The target is ribosome-binding factor A from Stutzerimonas stutzeri.

Target sequence: MAKEFSRTQRIGDQMQRELALLIQREIKDPRLGLITITAVDVSRDLSHAKIFITIMGQDDDQEAIKGNLRILNDAAGFLRMQLGKSMKLRTVPQLHFNYDASIRRGVELSSLIERAVAEDRKHSDERGE

Starting nanobody, numbered sequentially along the chain: QVQLVETGGGLVQAGGSLRLSCVASGGTFVILEMGWFRQAPGKERDFVAGINWGSGSTYYQDSVKGRFTISRDNAKNTVYLQMNSLKPEDTAVYYCKAIVSPGRGSRIAYVVWGRGTLVTVSS

In silico complex, binder last:
């Protein structure tokens, strides 16, 4: 169990690096923006991978997001084949591209936590603690 | 927590050059991308240039292509913006942006912004 989590993590990390290069070099659609892969979640049995992305400069544009995802998911079979060659894996997961909506939520939550922690510390200091 | 610190802003004559730097520091993190945005007085914040940290791929707004160059130093967690042939319309506060994660395999990536550095281009 721990070994499998470490292996899927290593595979996910390598896929993140390799896919970034492959998308840049191989996807010739001029409508595709600058894709950042923020996470790769590989299933335990290595059959599927969720690829989370953002699109630099276009993250507030829902039509751009839909268009970029369609291009990437249409190319998923081709990208999977290229990964097989570069990663030398016996079995390459099926690729599913998803927009990373958590990016905006994560920033907001972290900011709120930091402010709350700072306020608690300030109040403790003011009370002579 | 990750902080971004910009340097290199200032006043420059039209046709001149400036080099902006942005250093990411604070704790343990993996940089996924970094980039530059700018906000002119009375305008919305606009994308300028970005770089994918893993691949090194770059992307530029059309208005700065050929004049601005984004680059990085992985060892220093630093992104640079070389700005040449500056024009008065390049006057803005320039903000560094990063997408980072706490560690590899983490799905909880987040955006960090710098405080900005003012660039003024006089005619």
């Amino acid at each position: 169990m721990a070994k499998e989590f470490s292996r899927t993590q290593r595979i996910g990390d390598q896929m993140q690096r390799e896919l970034a290069l492959l998308i840049q070099r191989e996807i010739k659609d001029p409508r595709l923006g600058l894709i950042t892969i923020t996470a790769v979640d590989v299933s335990r049995d290595l059959s599927h991978a969720k690829i989370f992305i953002t699109i630099m400069g276009q993250d507030d544009d829902q039509e751009a997001i839909k268009g970029n995802l369609r291009i990437l998911n249409d190319a998923a079979g081709f990208l999977r084949m290229q990964l097989g060659k570069s990663m030398k894996l016996r079995t390459v997961p099926q690729l599913h591209f998803n927009y990373d909506a958590s990016i905006r939520r994560g920033v907001e939550l972290s900011s709120l936590i930091e402010r709350a922690v700072a306020e608690d510390r300030k109040h403790s200091d003011e009370r002579g603690e | 927590q990750v902080q971004l610190v910009e340097t290199g802003g200032g006043l420059v004559q039209a046709g001149g050059s400036l080099r902006l730097s942005c250093v990411a520091s604070g704790g343990t993190f993996v940089i996924l991308e970094m980039g530059w945005f700018r906000q002119a007085p009375g305008k919305e914040r606009d994308f300028v240039a970005g770089i994918n940290w893993g691949s090194g791929s770059t992307y530029y707004q059309d208005s700065v292509k050929g004049r601005f160059t984004i680059s990085r130093d992985n060892a220093k967690n630093t992104v640079y913006l070389q700005m040449n042939s500056l024009k008065p319309e390049d006057t803005a506060v320039y903000y560094c942006k990063a997408i980072v994660s706490p560690g590899r395999g983490s799905r909880i990536a987040y955006v960090v912004w710098g405080r900005g550095t003012l660039v003024t281009v006089s005619s």

All structures and effects on binding described here are computed predictions, not measurements.

The I99V mutant is far inferior to the starting design by the score. Ile99, in the binder's CDR3, lies at the edge of contact with target Thr38, Thr54 and Ile103, and the valine version cannot be placed reliably. Valine is one carbon shorter, which suggests that this position needs enough reach to meet the target.

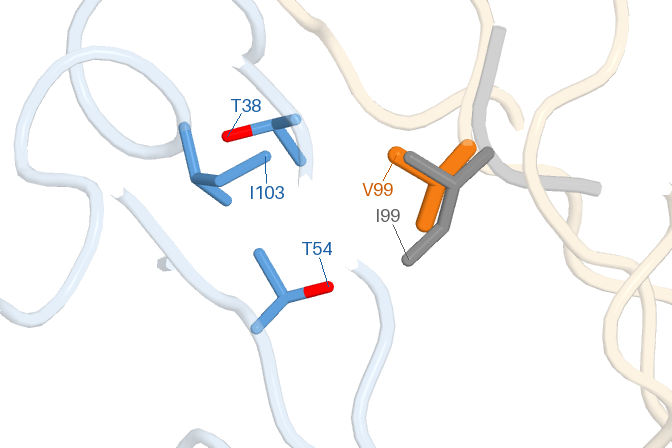
I99V beside target Thr38, Thr54 and Ile103, with the old side chain in gray, the new one in orange and target residues in blue. The close-ups each come from a single predicted structure, whose polar contacts are dashed; the text goes by what most predictions agree on, which may be fewer bonds.

M34A also scores far below the starting design. Met34 in the binder's CDR1 only grazes target Met56, so lost contact hardly explains why the mutant has no dependable pose. This position usually faces the nanobody core, and shortening it may undermine the loop's support.

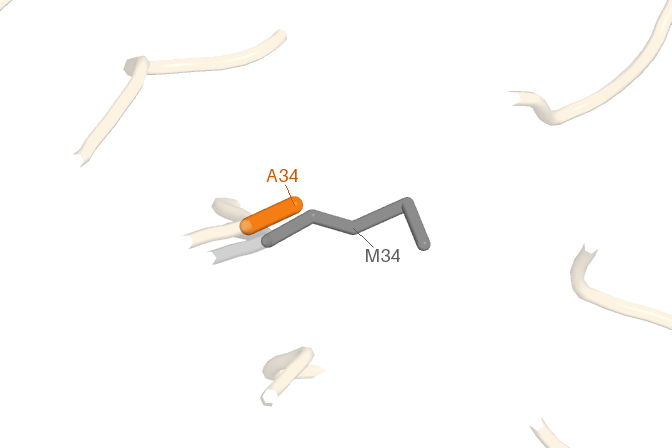
M34A, with no target residue close enough to be drawn.

S55A leaves the score essentially unchanged, and the starting design remains the current lead. In the binder's CDR2, Ser55 rests against target Leu21, whereas alanine rests against target Gln24. Binder Arg107 gains a hydrogen bond to the backbone of target Val40, while contacts with target Phe52 and Val107 disappear. The serine hydroxyl appears dispensable.

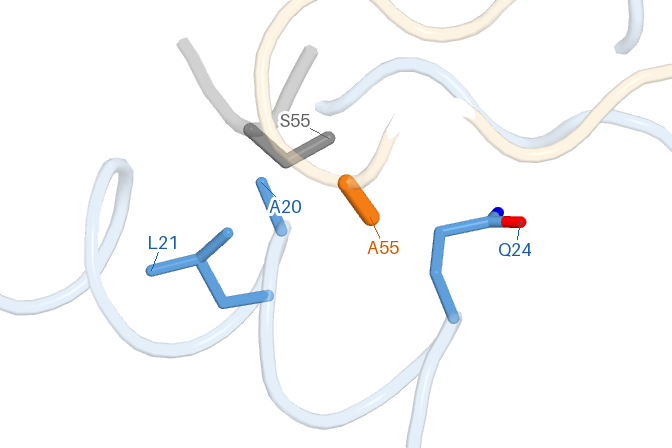
S55A near target Ala20, Leu21 and Gln24.

By the score, G105D+S106H+V111I is inferior to the current lead. Among these binder CDR3 residues, Gly105 skims target Gln9 and Asp13, Ser106 skims target Thr38, and Val111 packs against target Ile103 and Val107. The mutant's placement is uncertain. An aspartate near target Asp13 could be repelled, although either of the other enlargements might be responsible.

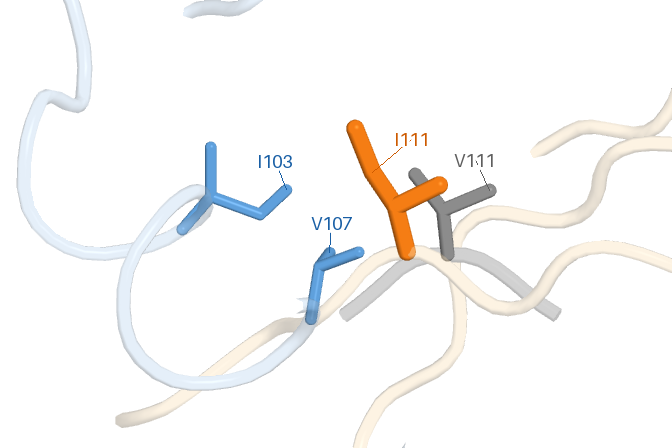
V111I beside target Ile103 and Val107.

Y110L is likewise inferior. Tyr110 in the binder's CDR3 has only marginal contact with target Ile103, while the leucine meets target Gln16 in a different binding pose. The aromatic ring may help hold the loop in its original arrangement.

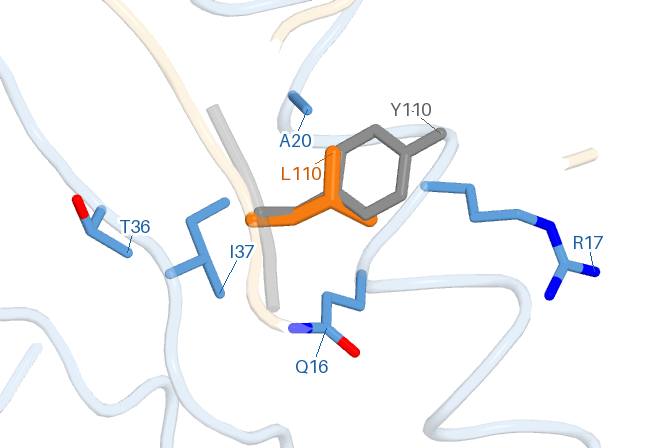
Y110L near target Gln16, Arg17 and Thr36, with the old binder laid onto the new pose.

The score for L32F+N52S+R104K is far inferior to that of the current lead. In the lead, binder Leu32 packs against target Thr38, binder Asn52 brushes target Ala20, Ile35 and Thr36, and binder Arg104 sits near the like charge of target Arg17. No credible complex emerges for the mutant. Lysine retains the positive charge and phenylalanine may crowd the target strand, but the effects cannot be separated.

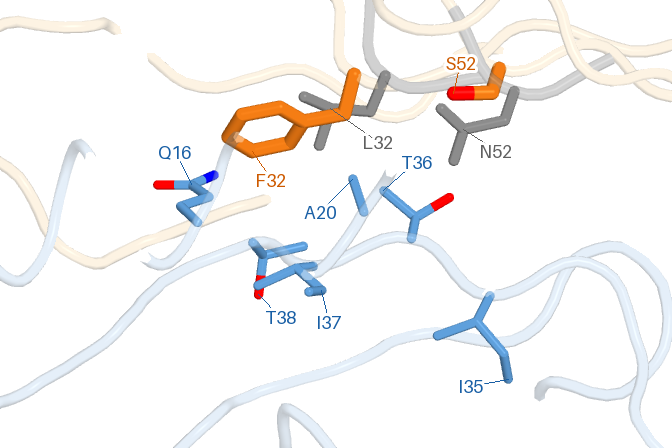
L32F and N52S near target Ala20, Ile35, Thr36 and Thr38.

G50K+S106E+V111A proves inferior by the score. The mutations put a long, charged side chain in the binder's CDR2 close to hydrophobic target Leu34 and Met56, add an acid to CDR3, and trim the valine that touches target Ile103 and Val107. Each is a plausible liability, and the mutant's pose is too uncertain to distinguish them.

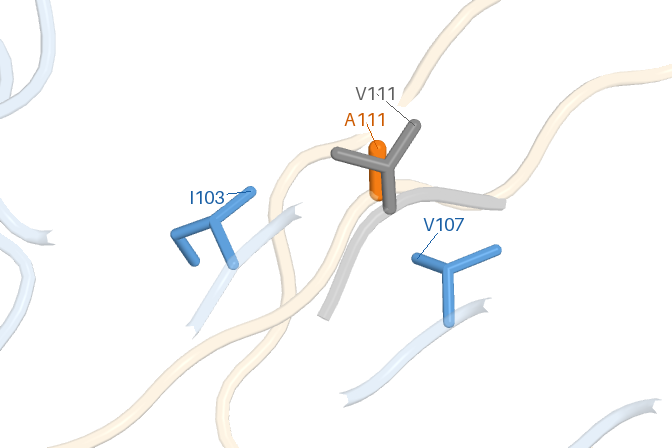
V111A beside target Ile103 and Val107, with the mutant laid onto the earlier design's pose.

N52I+P102V+R104G is superior by the score and becomes the current lead. Where binder Asn52 made only glancing contacts, isoleucine packs against target Leu34 and Met56, a good match for these nonpolar side chains. Glycine at binder position 104 removes the positive charge near target Arg17, and position 102 has no steady contact before or after. The pose shifts, bringing binder Tyr59 onto target Gly57 and breaking the salt bridge between binder Arg107 and target Asp41. Better packing and reduced repulsion may both contribute.

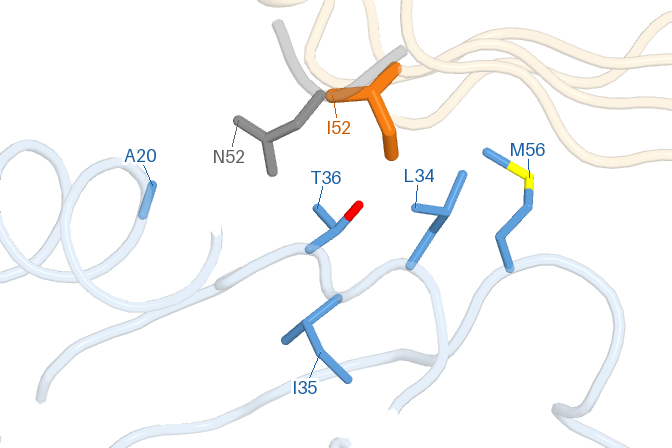
N52I among target Ala20, Leu34, Thr36 and Met56.

Against this new lead, I51L+S55T+Y59F is inferior by the score. In the binder's CDR2, position 51 remains barely in reach of target Met56, and Thr55 gains a hydrogen bond to target Gln24. Phe59 keeps the tyrosine's contacts with target Met56 and Gly57 but loses target Leu34. The added hydrogen bond evidently does not offset the other changes.

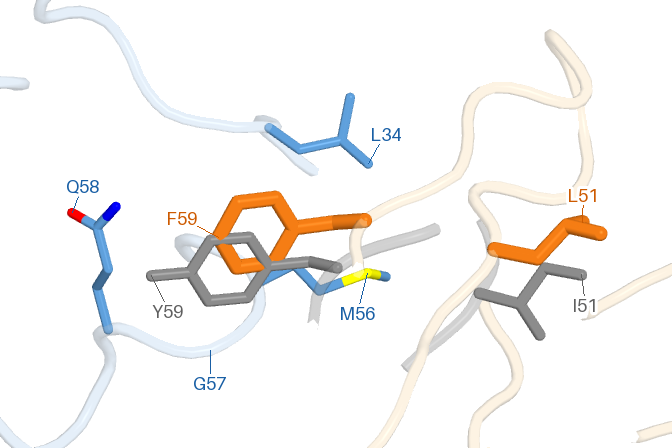
Y59F and I51L near target Leu34, Met56 and Gly57.

E33T alone is far superior by the score and takes over as the current lead. In the binder's CDR1, Glu33 hydrogen-bonds to target Thr36 and touches target Met56. Threonine keeps both interactions and also packs against Thr36. As the pose shifts, binder Phe37 and Lys97 reach target Met56, while binder Ile52 and Tyr59 leave it. A short, neutral hydrogen-bonding group probably suits this partly hydrophobic surface better than a carboxylate, which is costly to strip of water.

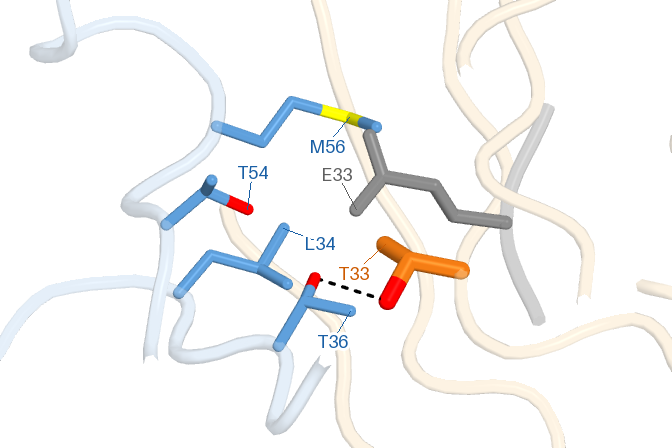
E33T beside target Leu34, Thr36, Thr54 and Met56.

A further gain comes with S57R+I99F+S101G, which is superior by the score and is carried forward as the current lead. Binder Ile99 by now touches target Thr36 and Met56, and phenylalanine extends this to target Thr38 and Ile103. Binder Arg57 has less contact with target Gln24 than serine had, and position 101 has no steady partner either way. In the shifted pose, binder Ser106 hydrogen-bonds to target Asp13. The larger ring is an attractive explanation, consistent with the loss on I99V, but it is not tested alone.

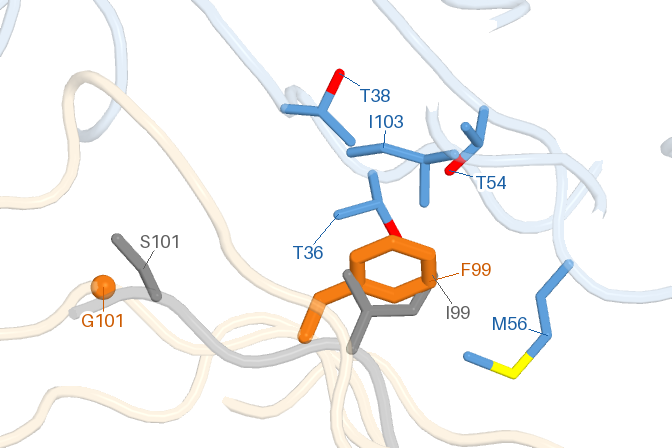
I99F and S101G, with target Thr36, Thr38, Met56 and Ile103.

L32I+I52T+I108F scores about level with the current lead and is not retained. Binder Ile32 loosens the leucine's packing against target Gln16 and Thr36, Thr52 preserves the contacts with target Gln24 and Leu34, and Phe108 settles against target Ala39. Binder Ser55 and Arg57 also gain hydrogen bonds to target Gln24. Small gains and losses may cancel.

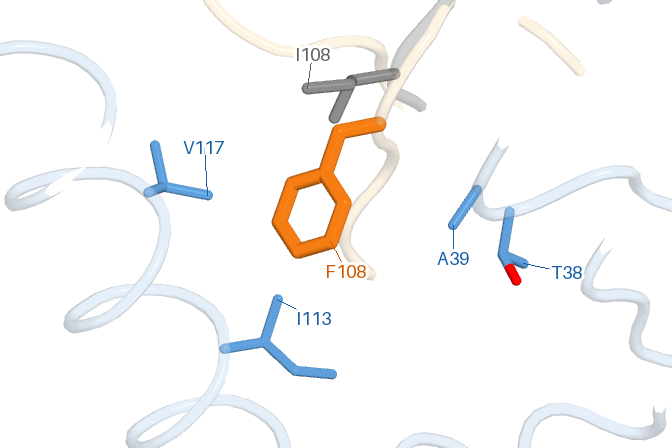
I108F near target Thr38, Ala39, Ile113 and Val117.

L32I+Y59F+S106R is far inferior by the score. In the current lead, the hydroxyl of binder Tyr59 can account for a hydrogen bond to the backbone of target Gly33, and binder Ser106 bonds to target Asp13 and Gln16. Phenylalanine lacks that hydroxyl, arginine may be too large for the serine's place, and the mutant finds no reliable pose. Since L32I was tolerated in the preceding combination, the other two mutations are the likelier causes.

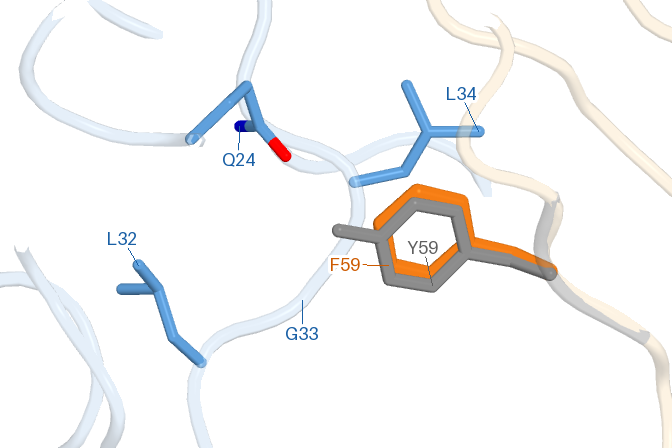
Y59F near target Gln24, Gly33 and Leu34, with the mutant laid onto the earlier design's pose.

Another large drop in score follows K97Q+R107S+I108V. Binder Arg107 lies along target Gln9, Gly12, Asp13 and Val40, with its backbone hydrogen-bonded to the latter two. Binder Lys97 only grazes target Met56, as binder Ile108 does target Thr38 and Ala39. The mutant cannot be positioned with confidence. Loss of the arginine's broad packing is a reasonable suspect, though it is not isolated.

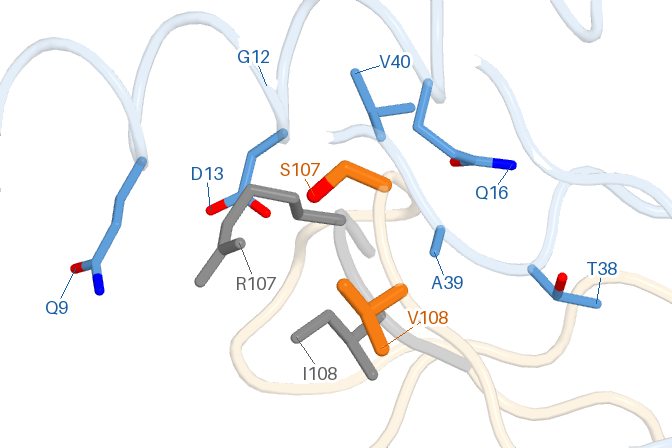
R107S and I108V near target Gln9, Asp13, Thr38 and Val40, with the mutant laid onto the earlier design's pose.

I108M is neither superior nor inferior by the score, and the current lead stands. Like isoleucine, methionine at this binder position makes only slight contact with target Thr38 and Ala39. The site appears peripheral and tolerant of other sizeable hydrophobic side chains.

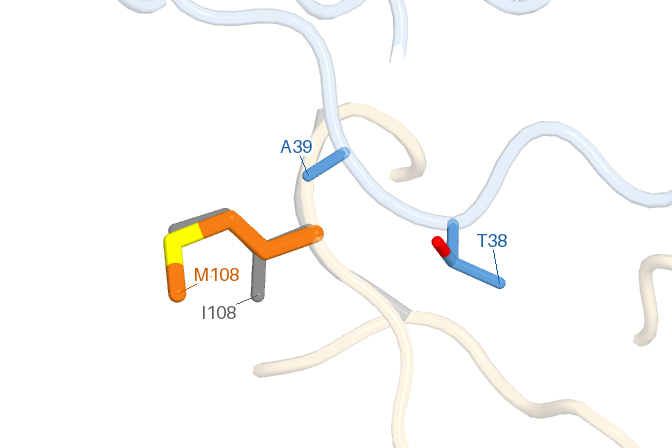
I108M beside target Thr38 and Ala39.

T33E+R57S+G101A is far inferior to the current lead by the score. Binder Thr33 packs against target Leu34 and Thr36 and hydrogen-bonds to the latter, whereas binder Arg57 and Gly101 contribute little direct contact. The mutant has no trustworthy pose. Given the large gain from E33T alone, the return of glutamate probably explains much of the loss.

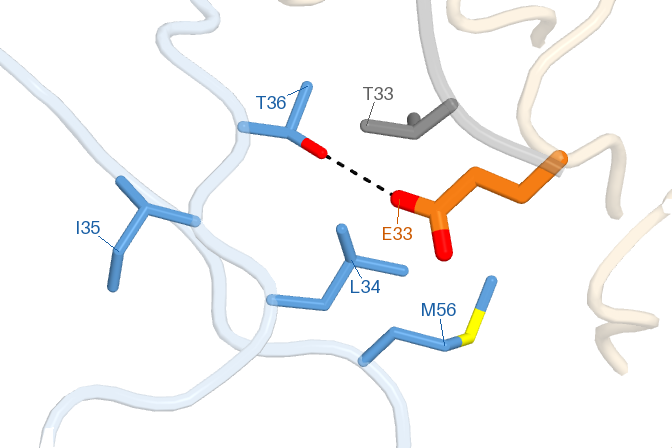
T33E beside target Leu34, Ile35, Thr36 and Met56.

G50V+S55F+R107K also falls far below the current lead. Two mutations add bulk to the binder's CDR2, at Gly50 near target Leu34 and Met56 and at Ser55 against target Gln24. The third keeps the charge of binder Arg107 but removes its flat guanidinium group. With no dependable pose for the mutant, crowding in CDR2 and poorer packing in CDR3 both remain possible.

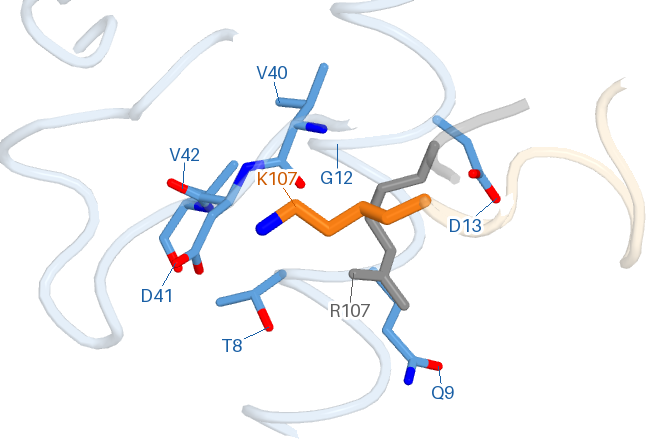
R107K near target Gln9, Gly12, Asp13 and Val40, with the mutant laid onto the earlier design's pose.

By the score, R57S+S106G+R107G is inferior to the current lead. Binder Ser57 gains a hydrogen bond to target Gln24, and the two CDR3 glycines keep backbone hydrogen bonds to target Asp13 and Val40, with Gly107 adding one to Gln16. However, the side-chain bonds of binder Ser106 and the packing of binder Arg107 are gone. The backbone seems sufficient to position the loop, while its side chains probably add predicted binding strength.

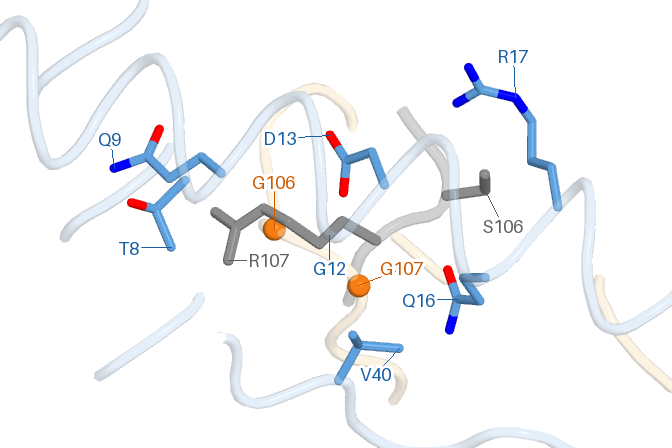
R107G and S106G near target Gln9, Asp13, Gln16 and Val40.

The best design overall is therefore the current lead, E33T+N52I+S57R+I99F+S101G+P102V+R104G. It is far superior to the starting design by the score, and its interface is predicted with confidence.

Final sequence: QVQLVETGGGLVQAGGSLRLSCVASGGTFVILTMGWFRQAPGKERDFVAGIIWGSGRTYYQDSVKGRFTISRDNAKNTVYLQMNSLKPEDTAVYYCKAFVGVGGGSRIAYVVWGRGTLVTVSS

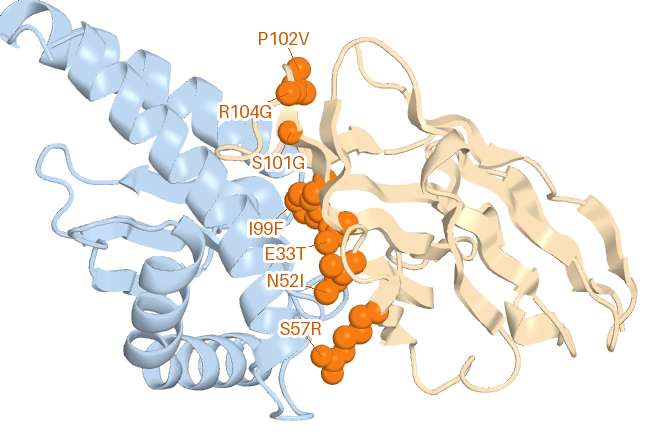
The final complex, with the target in pale blue, the binder in pale orange and side chains that differ from the start as orange spheres.

The predictions favor a binder that covers the target surface formed by Leu34, Thr36, Thr38, Met56 and Ile103 with uncharged, close-fitting side chains. The clearest preference is for threonine at binder position 33, which both packs against and hydrogen-bonds to target Thr36. Binder position 99 appears to need a large hydrophobic residue such as phenylalanine, and position 52 accommodates isoleucine or threonine against target Leu34. Binder Phe37 and Phe47 cover target Met56, Val111 meets target Ile103, and Tyr59 supplies a hydrogen bond to the backbone of target Gly33.

Along the target helix bearing Asp13 and Gln16, the predictions favor a small polar residue at binder position 106 and arginine at 107, with the backbones of binder Arg107 and Ala109 pairing with target Val40 and Thr38. Binder positions 55 and 108 allow conservative changes, and extra hydrogen bonds to target Gln24 accompany no net gain. Single mutations argue against glutamate at binder position 33, valine at 99, alanine at 34 and leucine at 110. Evidence from combined mutations, which is less certain, also argues against bulk at binder position 50, loss of the Tyr59 hydroxyl, replacement of Ser106 or Arg107, and a positive charge facing target Arg17.